User: The target is an archaeal HicB family antitoxin from a type II toxin-antitoxin system: MSDGDPTERSSTDPDLPAGWTVWNDEPEGRRILAYRPDVFDGDEFPPACMPTLYVAAGAPNRPASEAEYGTTRVWRVEFFLEPEVELVPARTYDTREEAVAGARELAAEFARGELDYRGAYQVPREEYFDELDELTGE

The starting nanobody is: EVKLVESGGGLVQPGGSLRLSCAASGSLARLMLVGWYRQTPGKQRDLVADIFRRRYTNYGDSVKGRFTISRDNTKNTVYLQMNSLKPEDTAVYYCYGADFRFRDYWGQGTQVTVSS

Predicted complex (target, then binder):
Amino acid sequence: MSDGDPTERSSTDPDLPAGWTVWNDEPEGRRILAYRPDVFDGDEFPPACMPTLYVAAGAPNRPASEAEYGTTRVWRVEFFLEPEVELVPARTYDTREEAVAGARELAAEFARGELDYRGAYQVPREEYFDELDELTGE
Amino acid sequence: EVKLVESGGGLVQPGGSLRLSCAASGSLARLMLVGWYRQTPGKQRDLVADIFRRRYTNYGDSVKGRFTISRDNTKNTVYLQMNSLKPEDTAVYYCYGADFRFRDYWGQGTQVTVSS
Repeated sequence: MSDGDPTERSSTDPDLPAGWTVWNDEPEGRRILAYRPDVFDGDEFPPACMPTLYVAAGAPNRPASEAEYGTTRVWRVEFFLEPEVELVPARTYDTREEAVAGARELAAEFARGELDYRGAYQVPREEYFDELDELTGE
Repeated sequence: EVKLVESGGGLVQPGGSLRLSCAASGSLARLMLVGWYRQTPGKQRDLVADIFRRRYTNYGDSVKGRFTISRDNTKNTVYLQMNSLKPEDTAVYYCYGADFRFRDYWGQGTQVTVSS
């Protein structure tokens, strides 16, 4: 069992806004950005509600498959707060580089407080929303 | 802390099936990413499959369409269903997990042998 510590992989994108880290980056593959893993780490705010940007190749309505794509695929950016709570509609791009840039743009909008996370929920999460208000908007 | 223990490995004929299980001590829900890697002697560990936050599955190219990963948080268990097994699938299979804090957890491995 290895004790994971923050690595340069989690801070290798100098254009990421404050609070965002690169949680996973596979060359030519998926890229996962996580917001404030130091805050969403346990008791009061569980990791399951950590804002997350997920970049991967796929299709608009299903995962990529060899039969479906041949040599062509789209790149998707999904932004979710909890597994079933998307903050914005998924965005698609022609290349990975464009998707990575799109994810960075969404990360910046979130960090500036420009995205409506209250509107993403049917049930109030006021302590969670108050924490997000405190963390964002700068 | 999470501890991962694999079971279900063994000897199987080509074309056969096997189901691997990985039991987690503590809550499996604390892991963002859970999955399986495999290793043959003298080679690096290769990704077989993983599942991120119960939402996204990812498979190595050589196993797509033959293997299926799933997780059951109520049983604290990750499964790998392996169908249409080939001699090339022979390896030690390791359960793997990663939490939000970038901590990696590895099981001790279970041998899968696909012979003849």

Where do they meet?

Model: Numbering each chain sequentially, nanobody CDR1 and CDR3 gather around target Trp23, while CDR2 covers target Tyr54 and Phe80 and reaches Glu78 and Glu86. All structures and binding outcomes here are computational predictions, not measurements.

User: What if nanobody Leu33 goes to Met and Phe100 to Tyr?

Model: The variant ranks about level, so the parent sequence stays. In CDR1, Met33 still rests on target Trp23. In CDR3, Tyr100 trades contact with target Trp23 and Met50 for a hydrogen bond to the Asp41 backbone.

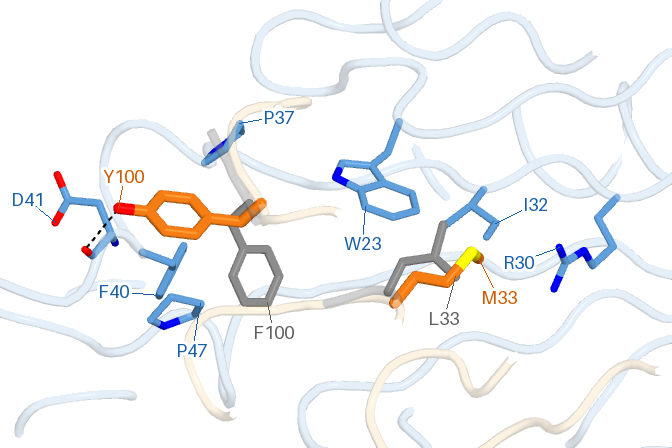
Leu33 to Met and Phe100 to Tyr near target Trp23 and Asp41, with old side chains gray, new ones orange and target residues blue. Here and below, any dashes link polar atoms that lie close in one sampled model; some don't hold up in repeat predictions, and the text doesn't count them.

User: Ala98 to Met and Arg103 to Leu, in CDR3?

Model: That ranks worse. Met98 still meets target Trp23, and neither residue at 103 holds a steady contact. The nanobody shifts, perhaps to accommodate the larger Met.

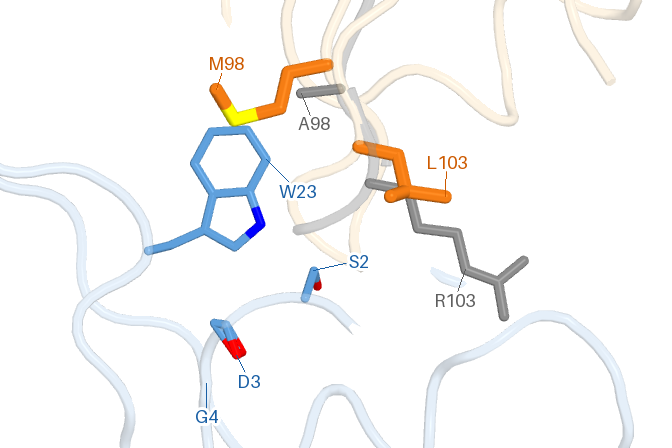
Ala98 to Met and Arg103 to Leu, with target Asp3 and Trp23.

User: Met32 to Phe and Phe100 to Ala?

Model: Predicted binding is essentially unchanged. Phe32 gains target Pro47, while Ala100 gives up Pro47 and Met50, keeping its backbone bond to Trp23. Gain and loss may cancel.

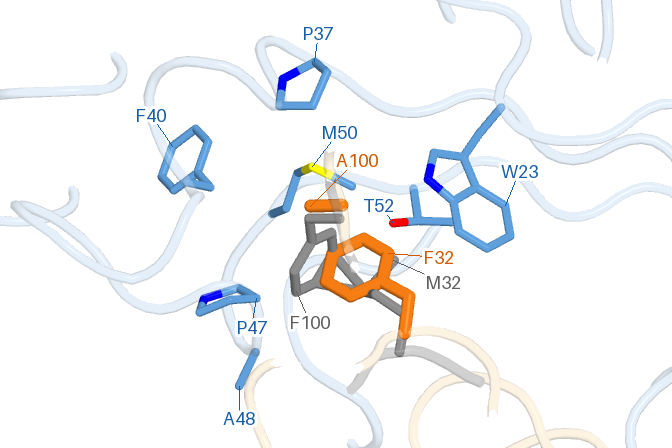
Met32 to Phe and Phe100 to Ala near target Trp23, Pro47 and Met50.

User: Tyr56 to Val and Asn58 to Tyr, in CDR2?

Model: It ranks far worse, with no reliable placement. Tyr56 lies against target Tyr54, Glu78 and Phe80, and Asn58 against Arg30. Val may be too short, or the new Tyr too bulky.

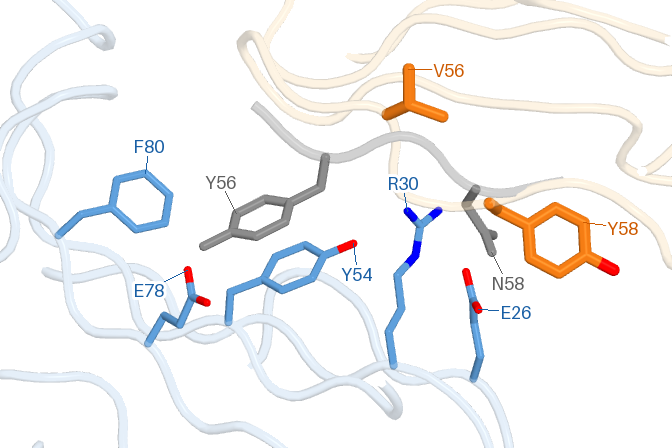
Tyr56 to Val and Asn58 to Tyr, overlaid on the parent's pose, near target Arg30, Tyr54 and Phe80.

User: Met32 to Phe alone?

Model: This is predicted to bind more tightly and becomes the parent sequence. Phe32 keeps target Trp23 and Met50 and adds Pro47, whose backbone now accepts a hydrogen bond from nanobody Arg53. A flat ring probably fits this nonpolar patch better.

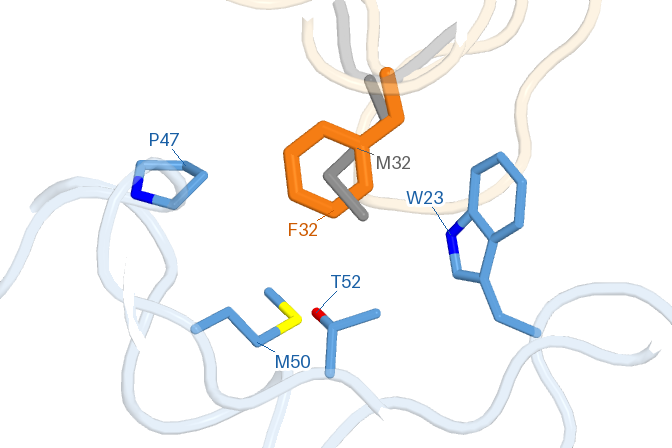
Met32 to Phe beside target Trp23, Pro47 and Met50.

User: Leu33 to Tyr and Arg55 to Trp?

Model: The pair is far inferior by the score, and no dependable complex emerges. Trp cannot replace the salt bridges from Arg55 to target Glu78 and Glu86, and Tyr33 might crowd target Trp23.

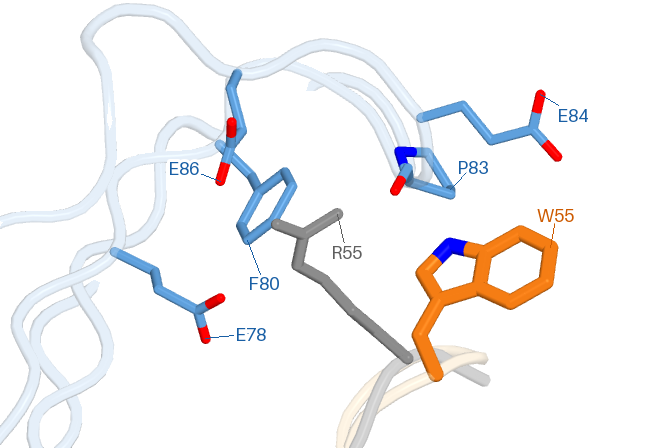
Arg55 to Trp near target Glu78, Phe80 and Glu86.

User: Phe32 to Leu and Asp104 to Tyr?

Model: Predicted binding is much weaker. Leu32 keeps target Trp23 but loses Pro47 and Met50, which may explain the drop. Tyr104 removes a like charge near target Asp5 and touches Thr7, without rescuing the variant.

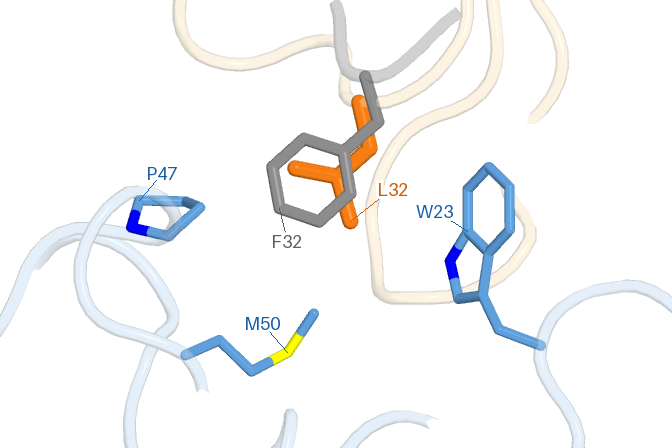
Phe32 to Leu beside target Trp23, Pro47 and Met50.

User: Arg55 to His and Phe102 to Pro?

Model: They rank about even with the parent sequence, which stays. His55 loses the salt bridges, but the nanobody shifts: Pro102 forms a backbone hydrogen bond with target Arg9, and nanobody Asp104 pairs with Arg9's charge. Those gains may compensate.

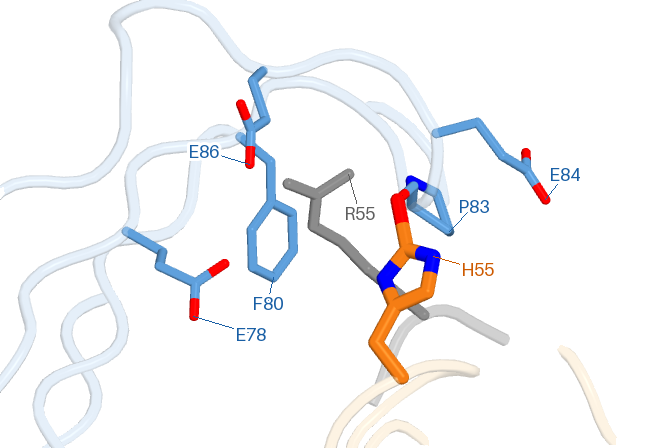
Arg55 to His near target Glu78, Pro83 and Glu86.

User: Asn58 to Asp and Phe100 to Gly?

Model: This variant is inferior by the score. Asp58 leaves target Arg30 and sits near negatively charged Glu26. Gly100 loses the backbone bond to target Trp23 and the packing on Asp41, Pro47 and Met50. Either change could be responsible.

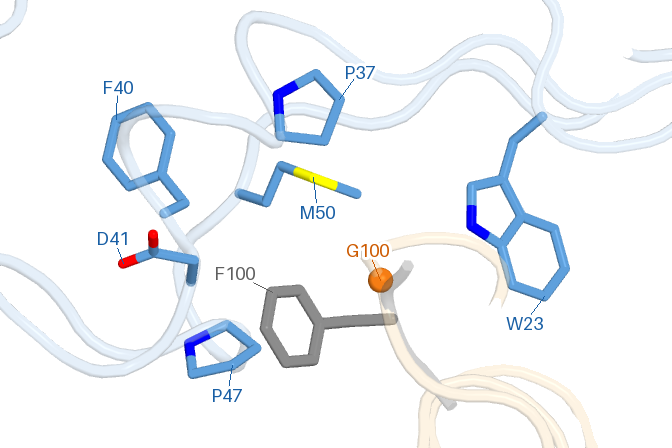
Phe100 to Gly near target Trp23, Asp41, Pro47 and Met50.

User: Arg55 to Gln alone?

Model: It is predicted to bind far more weakly. Gln55 still holds target Pro83 but loses Phe80 and the salt bridges to Glu78 and Glu86. This single change suggests that a long, positive side chain suits that acidic patch.

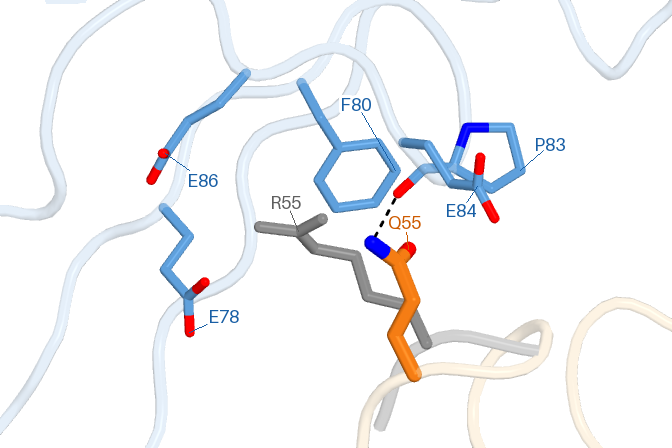
Arg55 to Gln near target Glu78, Phe80, Pro83 and Glu86.

User: Leu33 to Gln and Tyr56 to Met?

Model: The ranking is much worse. Gln33 hydrogen-bonds to target Trp23 instead of packing against it, and nanobody Phe100 loses its own bond there. Met56 keeps target Tyr54 and Phe80 but drops Pro60 and the hydrogen bond to Glu78. Polarity at 33 or the missing ring at 56 may hurt.

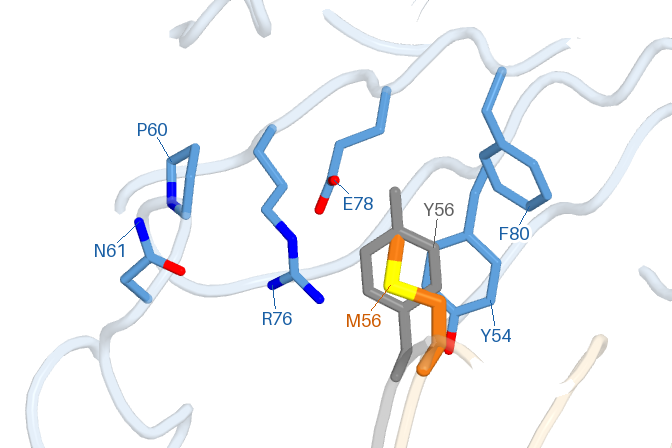
Tyr56 to Met near target Tyr54, Pro60, Glu78 and Phe80.

User: Phe32 to Ser and Arg55 to Glu?

Model: Together they rank worse. Ser32 retains only target Trp23, and Glu55, its charge reversed, merely grazes Pro83. The drop is surprisingly milder than with Gln55, possibly because nanobody Asp104 gains a salt bridge to target Arg9.

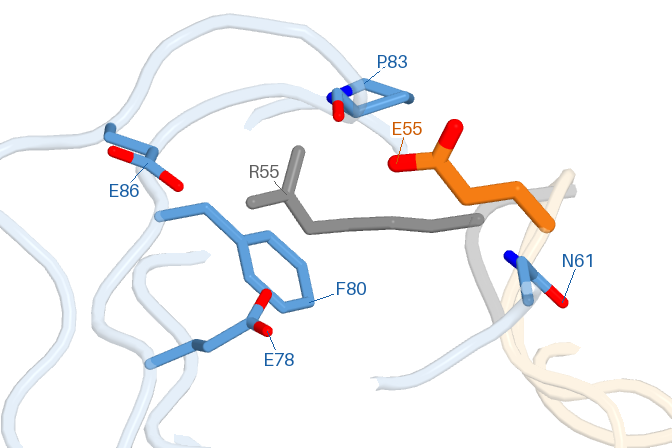
Arg55 to Glu near target Glu78, Pro83 and Glu86.

User: Phe52 to Met and Arg55 to Ser?

Model: The variant is greatly inferior by the score and has no trustworthy docked position. It removes the Arg55 charge along with the CDR2 ring spanning target Trp23, Ile32, Thr52, Tyr54 and Phe80, so their costs cannot be separated.

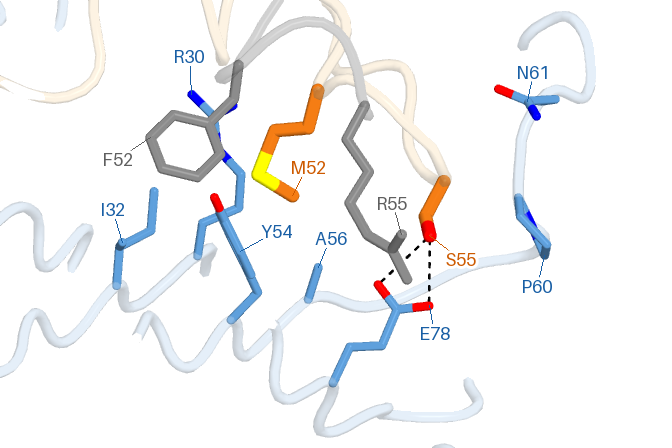
Phe52 to Met and Arg55 to Ser near target Ile32, Tyr54 and Glu78.

User: Arg53 to Tyr in CDR2 and Tyr96 to Glu in CDR3?

Model: Much weaker binding is predicted. Tyr53 keeps hydrogen bonds to the target backbone at Pro47 and Ala48 but loses those to Met50 and Thr52, probably because it has fewer donors than Arg. Glu96 loses a faint contact with target Asp5, and nanobody Arg101 loses its salt bridge to target Asp41.

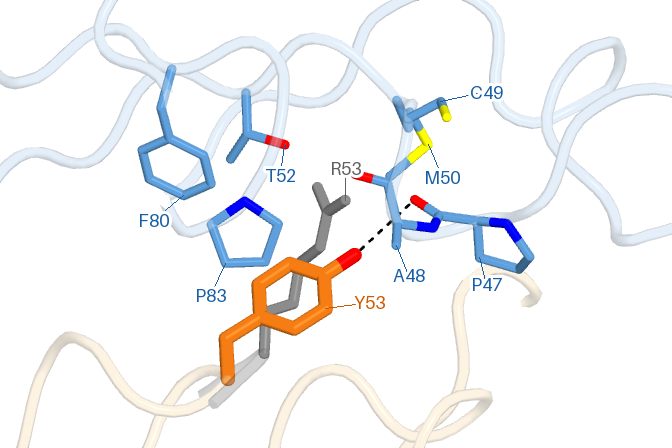
Arg53 to Tyr near target Pro47, Ala48, Met50 and Thr52.

User: Tyr96 to Gln and Phe100 to Lys?

Model: That ranks far worse, leaving the binding position uncertain. Lys would put a charge where Phe100 covers nonpolar target Pro47 and Met50, though Gln96 may also contribute.

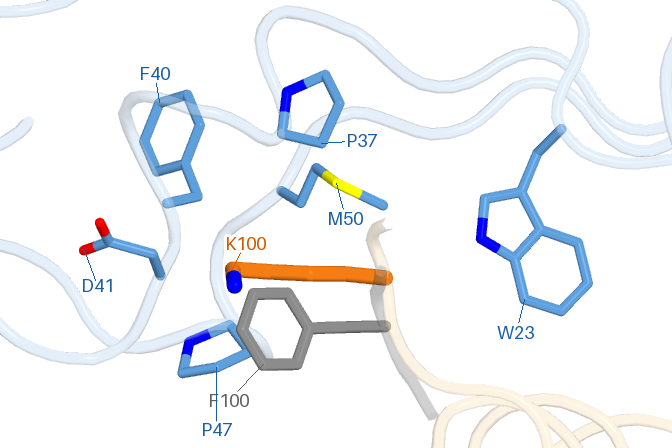
Phe100 to Lys near target Trp23, Pro47 and Met50.

User: Leu33 to Met and Tyr56 to Phe?

Model: The variant is superior by the score and becomes the parent sequence. Met33 stays on target Trp23. Phe56 still lies against target Tyr54, Glu78 and Phe80, so the lost hydroxyl bond to Glu78 seems dispensable. Nanobody Asp104 gains the salt bridge to target Arg9. Neither change earns sole credit.

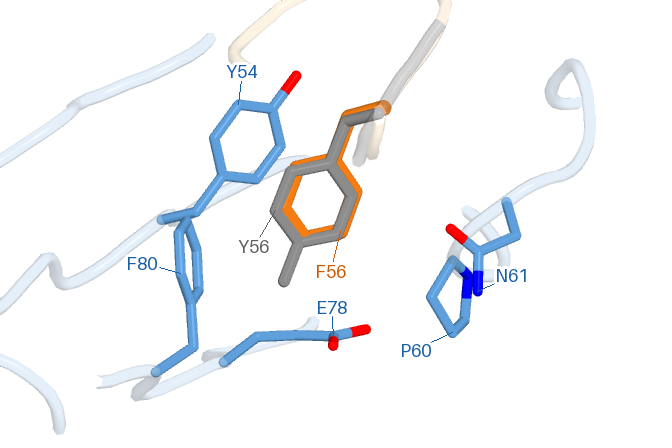
Tyr56 to Phe near target Tyr54, Glu78 and Phe80.

User: Asn58 to Ser and Phe102 to Ser?

Model: Tighter binding is predicted, and both changes are kept. Ser58 only brushes target Arg30. Where Phe102 touches just target Trp23, Ser102 also nestles against Arg9 and Ser10, hydrogen-bonding to Arg9 and the Trp23 backbone. As with Pro102, a smaller residue may let that target loop approach, although Ser58's share is unknown.

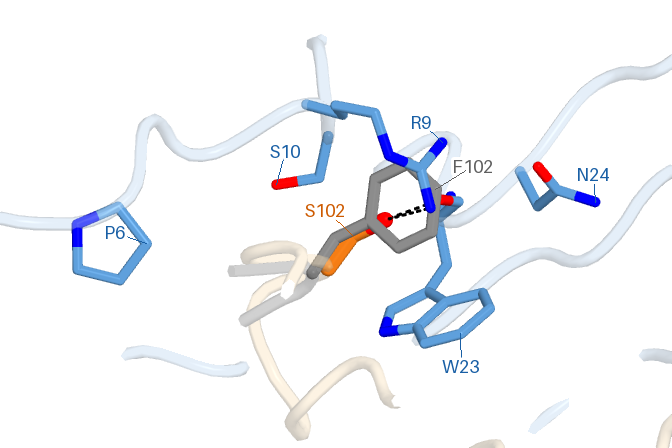
Phe102 to Ser near target Arg9, Ser10 and Trp23.

User: Which design is best overall?

Model: The one carrying Phe32, Met33, Phe56, Ser58 and Ser102, which ranks far better than the start and has a confidently predicted interface: EVKLVESGGGLVQPGGSLRLSCAASGSLARLFMVGWYRQTPGKQRDLVADIFRRRFTSYGDSVKGRFTISRDNTKNTVYLQMNSLKPEDTAVYYCYGADFRSRDYWGQGTQVTVSS

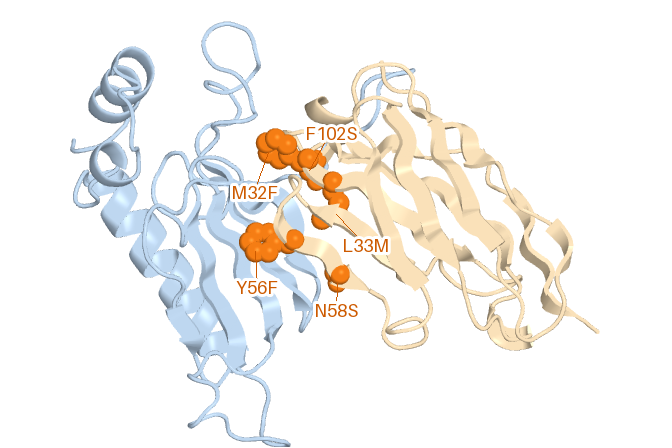
The final complex, with the target pale blue, the nanobody pale orange and changed side chains as orange spheres.

User: What does this target want from a binder?

Model: The predictions favor nonpolar cover over target Trp23, Pro47 and Met50, from nanobody Phe32, Met or Leu at 33, and a ring at 100. They favor rings at nanobody 52 and 56 against target Tyr54 and Phe80, Arg53 donating hydrogen bonds to the target backbone, and Arg55 pairing with target Glu78 and Glu86. Ser102 and Asp104 on the nanobody appear to suit target Arg9.

They disfavor replacing Arg55 without compensation elsewhere. Less certainly, since these come from paired changes, they argue against losing the rings at 32, 52 or 56, replacing Arg53 or Tyr96, enlarging Ala98, and placing Gln or Tyr at 33, Asp or Tyr at 58, or Gly or Lys at 100.